# Designing a minibinder for a Corynebacterium MarR regulator

The target is a DNA-binding MarR family transcriptional regulator from Corynebacterium.

Target sequence: MAQNSQKSSVEKNEPHTPDELARAIRPFLTKLYVAYFRISQTSDITGPQLSILERLNAAGPMRISQLAQEEGIRMPTASNTLHQLEERNLVARVRDEQDRRGVTVELTDFGREELERVANERTKYVAEMLSTIDPELLSSRERTQGVVDILGALAESYATDNVVS

Starting binder: SIEEEVEKYADELAEKLLELIENEEFEALKELVKEQKDYVQDQMEKYPVNSEVYLLYEAALSAIHFASIYLPLFSPQ

This is the structural model for those sequences.
Amino acid sequence: MAQNSQKSSVEKNEPHTPDELARAIRPFLTKLYVAYFRISQTSDITGPQLSILERLNAAGPMRISQLAQEEGIRMPTASNTLHQLEERNLVARVRDEQDRRGVTVELTDFGREELERVANERTKYVAEMLSTIDPELLSSRERTQGVVDILGALAESYATDNVVS
Amino acid sequence: SIEEEVEKYADELAEKLLELIENEEFEALKELVKEQKDYVQDQMEKYPVNSEVYLLYEAALSAIHFASIYLPLFSPQ
Repeated sequence: MAQNSQKSSVEKNEPHTPDELARAIRPFLTKLYVAYFRISQTSDITGPQLSILERLNAAGPMRISQLAQEEGIRMPTASNTLHQLEERNLVARVRDEQDRRGVTVELTDFGREELERVANERTKYVAEMLSTIDPELLSSRERTQGVVDILGALAESYATDNVVS
Repeated sequence: SIEEEVEKYADELAEKLLELIENEEFEALKELVKEQKDYVQDQMEKYPVNSEVYLLYEAALSAIHFASIYLPLFSPQ
């Protein structure tokens, strides 16, 4: 199994500090970000459009002003993006019987179907990439579950913070 | 063409954002995100919503959005 020569040439089998782990993984996060960006460029649903659809899916119907604030974009930008989505029947305006001055938008059934299609396409892409790496890296369910747990915890920590001051 | 020029701009912006992230130049990254987010939205207001140019600027805005999500992960505030 592991030998002294391996320990003498690498870390002394101590757990990574957060700084050490961050330094080790940050370059790979950048590469994965670029890969994700390139996939989104080939999609018929753009990154900003997808972000709005996912937010509506998670939170339900929202006012345009609320969407603009949460997406960190100007009202005209949000309105134009929602117009694009409405033209494709991905969202619909909701009539507010009590407040006709506010415009509320919701995800349509077709919009939900399209979100699932995009998610499935990205899952297939990631699965294809995983099929090309050394199979021994994937041979332990405990190891791969550890990756899922760490990434999930990080994502949960930052799920709603997307505004730059 | 204008489309080719905007596409080149968007690609170069994405590369610069990634460079700043990799080099941990977080103050410069914050400034670039703020500046370019305003610029891109100004440009988008000048073009028809369904035009190719508008969509290319929207792709640039997406890169800016992702960089702004990255900032809280690696910056003390």

Nothing here was measured: all structures and effects on binding are model predictions.

## Variant 1

Problem: Binder Gln41, in helix 2, hydrogen-bonds to target Thr77 and the Arg74 backbone, while Pro72, in helix 3, rests on target Tyr158. What follows from Q41L and P72R?

Solution: The modelled interaction gets weaker, so the starting design remains the current lead. Leu41 lies against the same target residues but cannot hydrogen-bond, a plausible cost. Arg72 meets target Val164 and may also contribute.

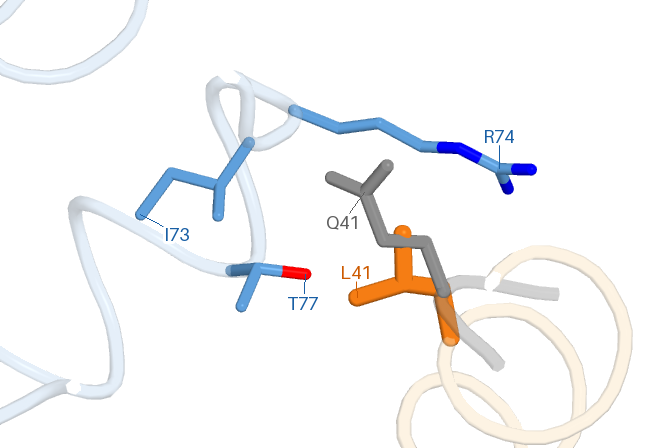
Q41L beside target Ile73, Arg74 and Thr77, with the old side chain gray, the new one orange and target residues blue. Each close-up shows one of several predicted models, with close polar atoms joined by dashes; the description keeps to bonds found in a majority of the models.

## Variant 2

Problem: Binder Leu18, in helix 1, packs against target Thr30 and Val34, and Leu73, in helix 3, against target Tyr158. How do L18I and L73I fare?

Solution: A predicted gain makes this the current lead. Ile18 contacts target Val34, Phe37 and Arg38, while Ile73 only grazes Tyr158. Binder Ile21 and Ala63 also reach Phe37, so better burial of that ring may be responsible.

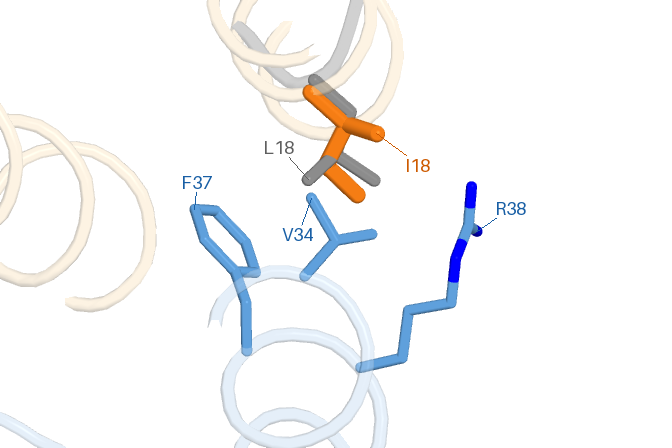
L18I near target Val34, Phe37 and Arg38, with the old binder superimposed on the new pose.

## Variant 3

Problem: Binder Glu22, in helix 1, touches target Val34; Glu58, in helix 3, contacts target Thr46 and hydrogen-bonds to Gln84. What does shortening both, with E22D and E58D, do?

Solution: The predicted loss is large, and both are dropped. The binder can no longer be placed reliably. Aspartate keeps the charge but may fall short of target Gln84, though neither mutation is tested alone.

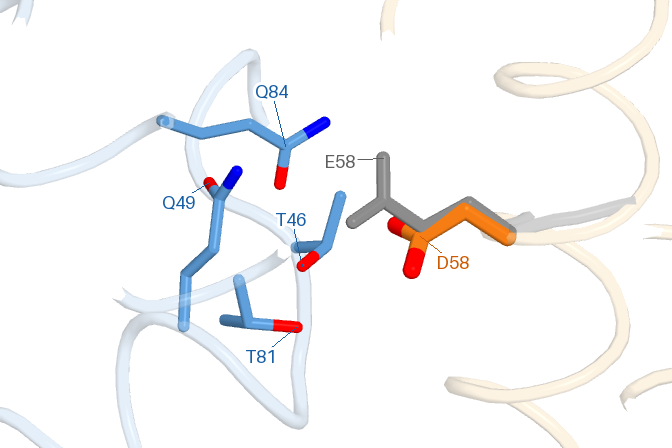
E58D superimposed on the earlier pose, near target Thr46, Gln49, Thr81 and Gln84.

## Variant 4

Problem: Binder Ala14, in helix 1, brushes target Phe37 and Gln41, and Ile69, in helix 3, brushes target Tyr33. What comes of A14E and I69E?

Solution: The modelled interaction is essentially unchanged, and the current lead stands. Glu14 packs against target Phe37, while Glu69 stays marginal. Both sites seem to tolerate charge, although opposing effects could cancel.

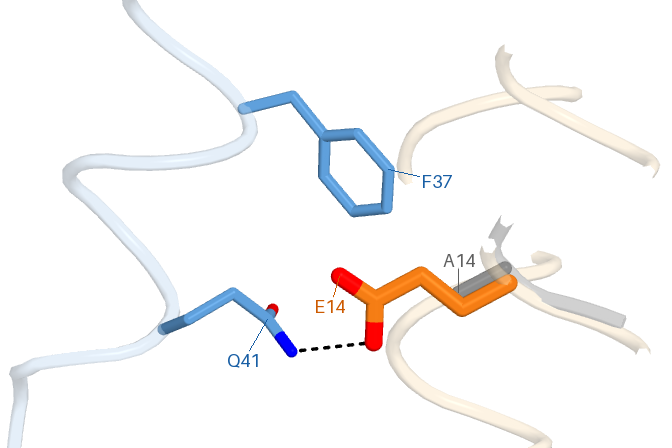
A14E beside target Phe37 and Gln41.

## Variant 5

Problem: Binder Asn50, in a loop, hydrogen-bonds to target Gln84 and Glu87, and Ile69 skims target Tyr33. How does the design respond to N50L and I69F?

Solution: The modelled interaction gets much weaker, and neither is kept. Leu50 touches target Gln84 without hydrogen bonding, and Phe69 adds no real packing. Losing the loop's polar partnerships is the likelier cause.

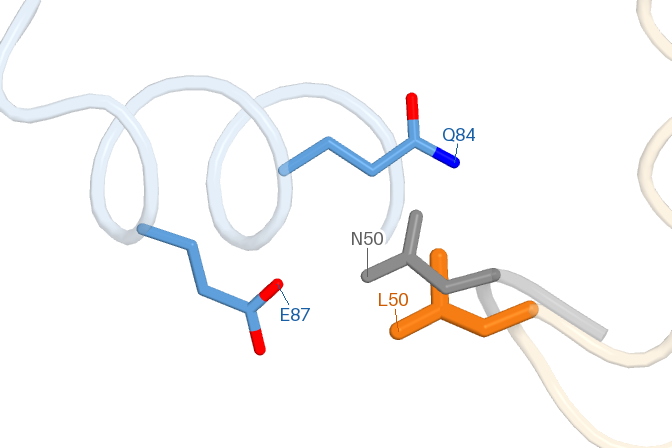
N50L beside target Gln84 and Glu87.

## Variant 6

Problem: Binder Glu24, in a loop, lies just within reach of target Arg26, and Phe74, in helix 3, packs against target Leu29. What do E24D and F74Y bring?

Solution: They bring a large predicted loss and are discarded. Asp24 forms a salt bridge with target Arg26, but Tyr74 holds no lasting contact. Its hydroxyl may suit the hydrophobic spot at target Leu29 poorly.

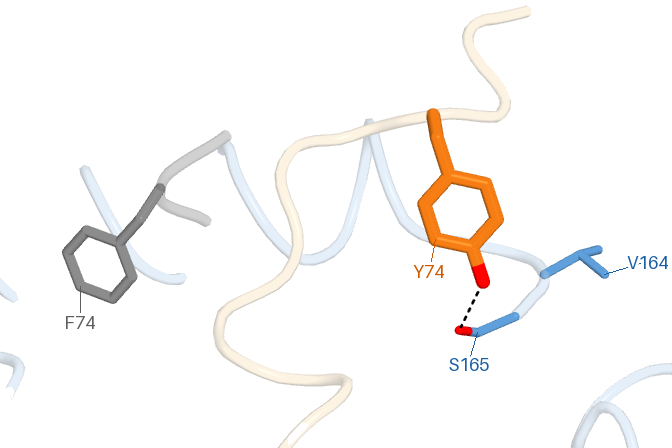
F74Y near target Val164 and Ser165, with the old binder superimposed on the new pose.

## Variant 7

Problem: Binder Glu58 engages target Thr46 and Gln84, while Ile69 grazes target Tyr33. What happens with E58R and I69L?

Solution: Predicted binding drops sharply, leaving the current lead in place. No dependable pose emerges. Since this also happened with Asp58, the site may need both glutamate's length and its charge, though each variant carries a second mutation.

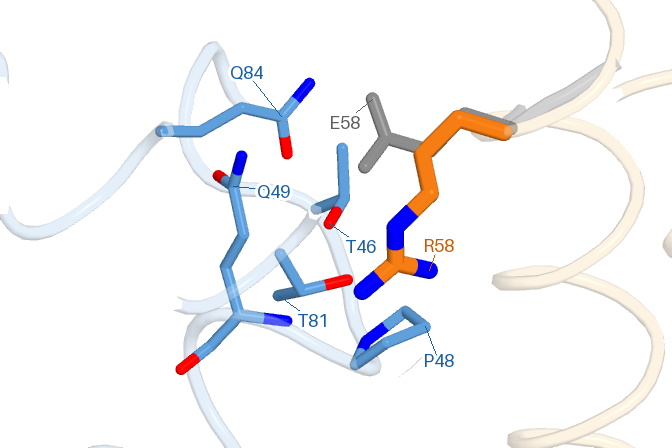
E58R superimposed on the earlier pose, near target Thr46, Pro48, Gln49, Thr81 and Gln84.

## Variant 8

Problem: Binder Glu45, in helix 2, forms a salt bridge with target Arg74; Tyr54, in helix 3, packs against and hydrogen-bonds to target Asn80. What is the effect of E45G and Y54F?

Solution: The result is a predicted loss, so both are set aside. Gly45 gives up the salt bridge, and Phe54 keeps only the packing. Binder Asp38 also loses its backbone hydrogen bond to Arg74. A looser hold on that arginine, or glycine's flexibility within a helix, could explain it.

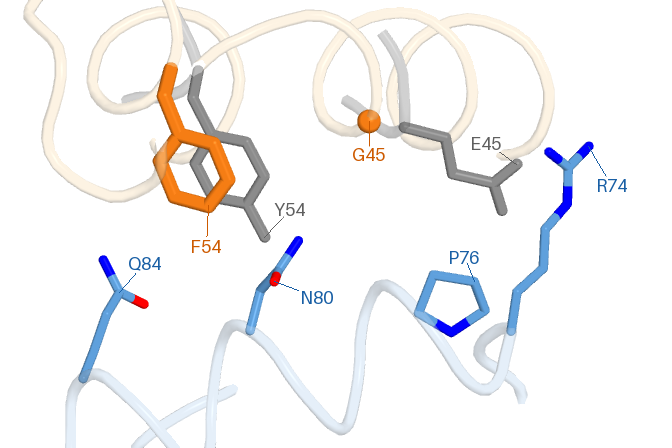
Y54F and E45G near target Arg74, Pro76, Asn80 and Gln84.

## Variant 9

Problem: Binder Asn50 hydrogen-bonds to target Gln84 and Glu87, and Tyr54 to target Asn80. Where do N50S and Y54Q leave the design?

Solution: Predicted binding holds level, and the current lead is retained. Ser50 hydrogen-bonds to target His83 and Glu87, so a small polar residue appears sufficient. Gln54 only packs against Asn80, suggesting that hydrogen bond is dispensable, as is the one binder Glu58 loses here to Gln84.

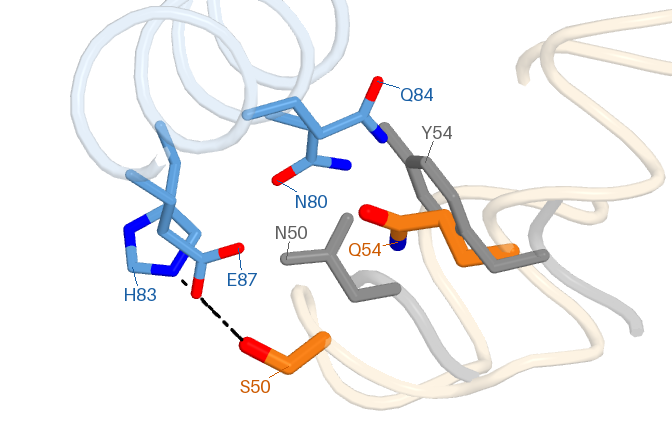
N50S and Y54Q near target Asn80, His83, Gln84 and Glu87.

## Variant 10

Problem: In binder helix 3, Phe66 sits against target Tyr36, Phe37, Ser40 and Gly47, its backbone bonded to Tyr33. Tyr70 contacts target Thr30 and Tyr33, hydrogen-bonding to the former. What do F66Y and Y70F do?

Solution: The modelled interaction gets stronger, and this becomes the current lead. Tyr66 keeps the packing and hydrogen-bonds to target Arg122, while Phe70 settles against target Tyr33 and Tyr36. Each ring may now suit its surroundings better, but their contributions cannot be separated.

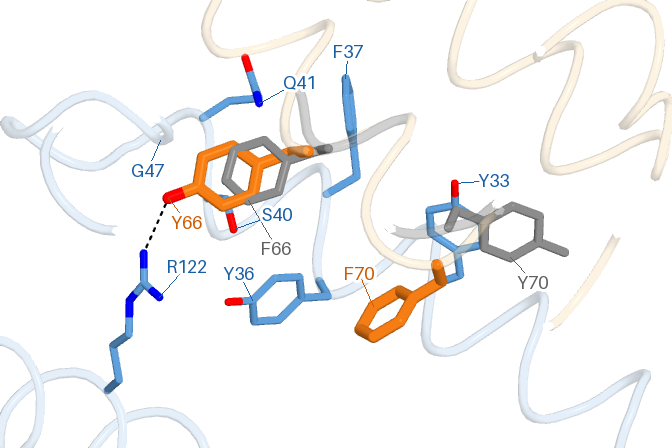
F66Y and Y70F amid target Tyr33, Tyr36, Phe37, Ser40, Gln41, Gly47 and Arg122.

## Variant 11

Problem: Binder Glu22 now touches target Val34 and forms a salt bridge with Arg38, while Phe70 rests on target Tyr33 and Tyr36. How do E22N and F70G fare?

Solution: There is no clear predicted change, and neither is adopted. Asn22 makes only glancing contact, and the Gly70 backbone hydrogen-bonds to target Tyr33. The contacts do not explain why losing a ring and a salt bridge costs so little.

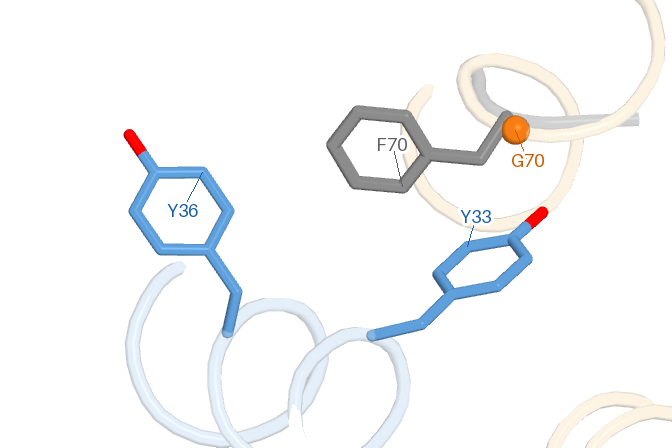
F70G beside target Tyr33 and Tyr36.

## Variant 12

Problem: In binder helix 2, Leu29 brushes target Tyr33 and Lys34 has no persistent target contact. What results from L29I and K34A?

Solution: A predicted gain follows, and both join the current lead. Neither new residue steadily touches the target, so the effect is presumably indirect. Altered helix packing might help binder Ile21 reach target Phe37 and Glu24 hydrogen-bond to target Thr30, as they now do.

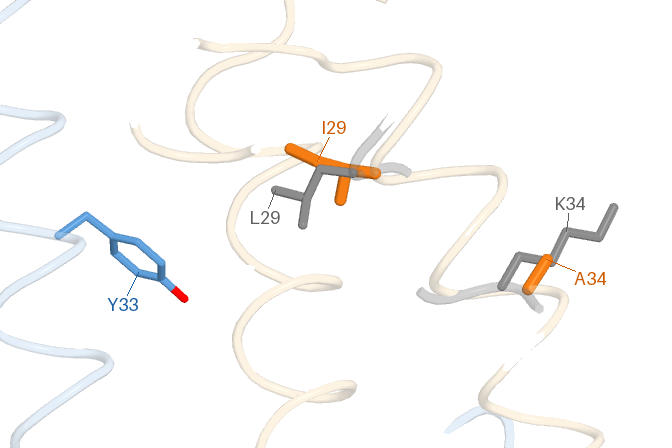
L29I and K34A, with target Tyr33.

## Variant 13

Problem: Binder Asn50 bonds to target Gln84 and Glu87, and Ala63, in helix 3, sits against target Phe37. What follows from N50R and A63F?

Solution: The modelled interaction gets far weaker, so the current lead stays. Arg50 finds no stable partner, despite the acidic Glu87. Phe63 contacts target Phe37 and Gln41, but binder Ile21 leaves Phe37, and Glu58 and Ser62 leave target Thr46. Excess bulk at either site could be to blame.

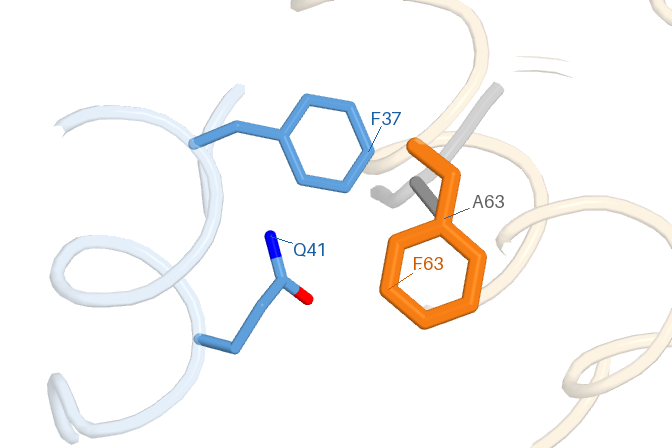
A63F beside target Phe37 and Gln41.

## Variant 14

Problem: Binder Ala14 lightly touches target Phe37 and Gln41, and Pro72 lightly touches target Tyr158. What happens when A14E is paired with P72A?

Solution: The modelled interaction gets stronger, giving a new current lead. Glu14 packs against both neighbours and hydrogen-bonds to target Gln41, as do binder Ser62 and the Ala59 backbone. Ala72 remains peripheral. A14E brought no gain in variant 4, so the benefit may depend on the intervening mutations or on removing a helix-straining proline.

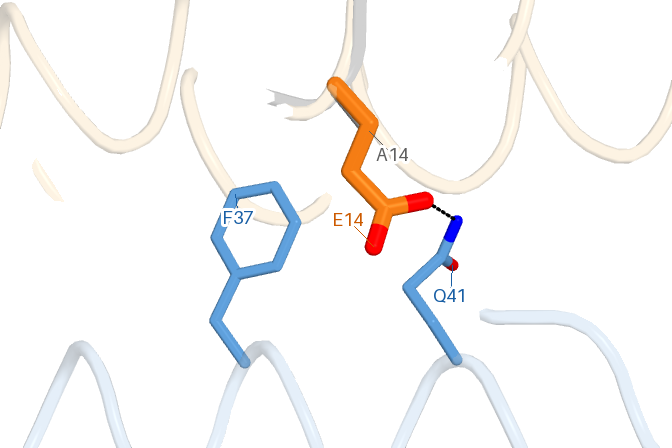
A14E beside target Phe37 and Gln41.

## Variant 15

Problem: Binder Glu24 forms a salt bridge with target Arg26 and a hydrogen bond with Thr30, while Ile73 grazes target Tyr158. What do E24L and I73V change?

Solution: Predicted binding is about the same, and neither is carried forward. Leu24 lies against target Arg26 and Val73 against Tyr158, so packing may offset the lost polar contacts.

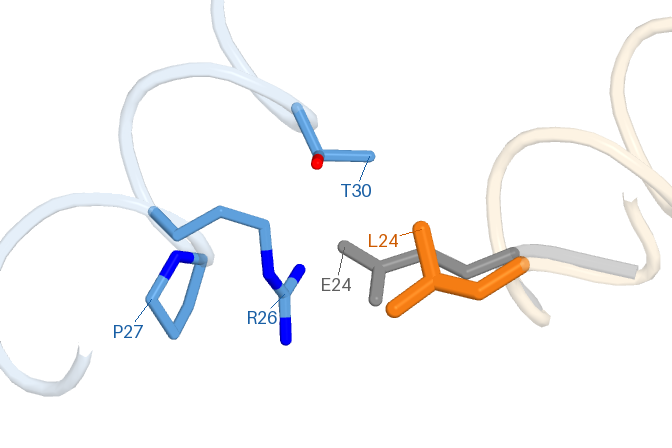
E24L near target Arg26, Pro27 and Thr30.

## What this target wants

The best design overall is variant 14, carrying A14E, L18I, L29I, K34A, F66Y, Y70F, P72A and L73I. Its interface is confidently modelled, with a large predicted gain over the start.

Final binder: SIEEEVEKYADELEEKLIELIENEEFEAIKELVAEQKDYVQDQMEKYPVNSEVYLLYEAALSAIHYASIFLAIFSPQ

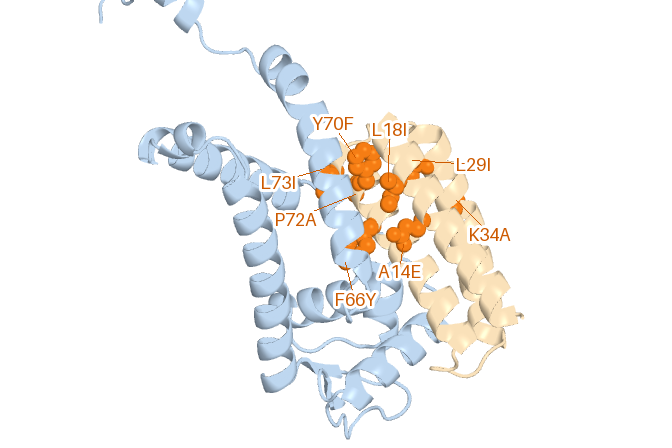
The final complex, with the target pale blue, the binder pale orange and side chains that differ from the start as orange spheres.

The predictions favor hydrophobic cover for target Val34 and Phe37, supplied by binder Ile18, Ile21, a small Ala63 and an aromatic Tyr66, with Phe74 against target Leu29. Binder Glu14 and Ser62 add hydrogen bonds to target Gln41.

They also favor a polar grip on target Arg74, through acidic binder Asp38, Asp42 and Glu45 and hydrogen-bonding Gln41. Binder position 50 suits a small polar residue facing target Glu87, and position 58 suits glutamate beside target Thr46. Binder positions 24, 54, 70 and 73 appear more forgiving.

Because mutations came in pairs, the cautions are inferences. The predictions argue against replacing binder Glu58, removing the polar groups at 41 or 45, placing bulky residues at 50 or 63, and adding a hydroxyl at 74.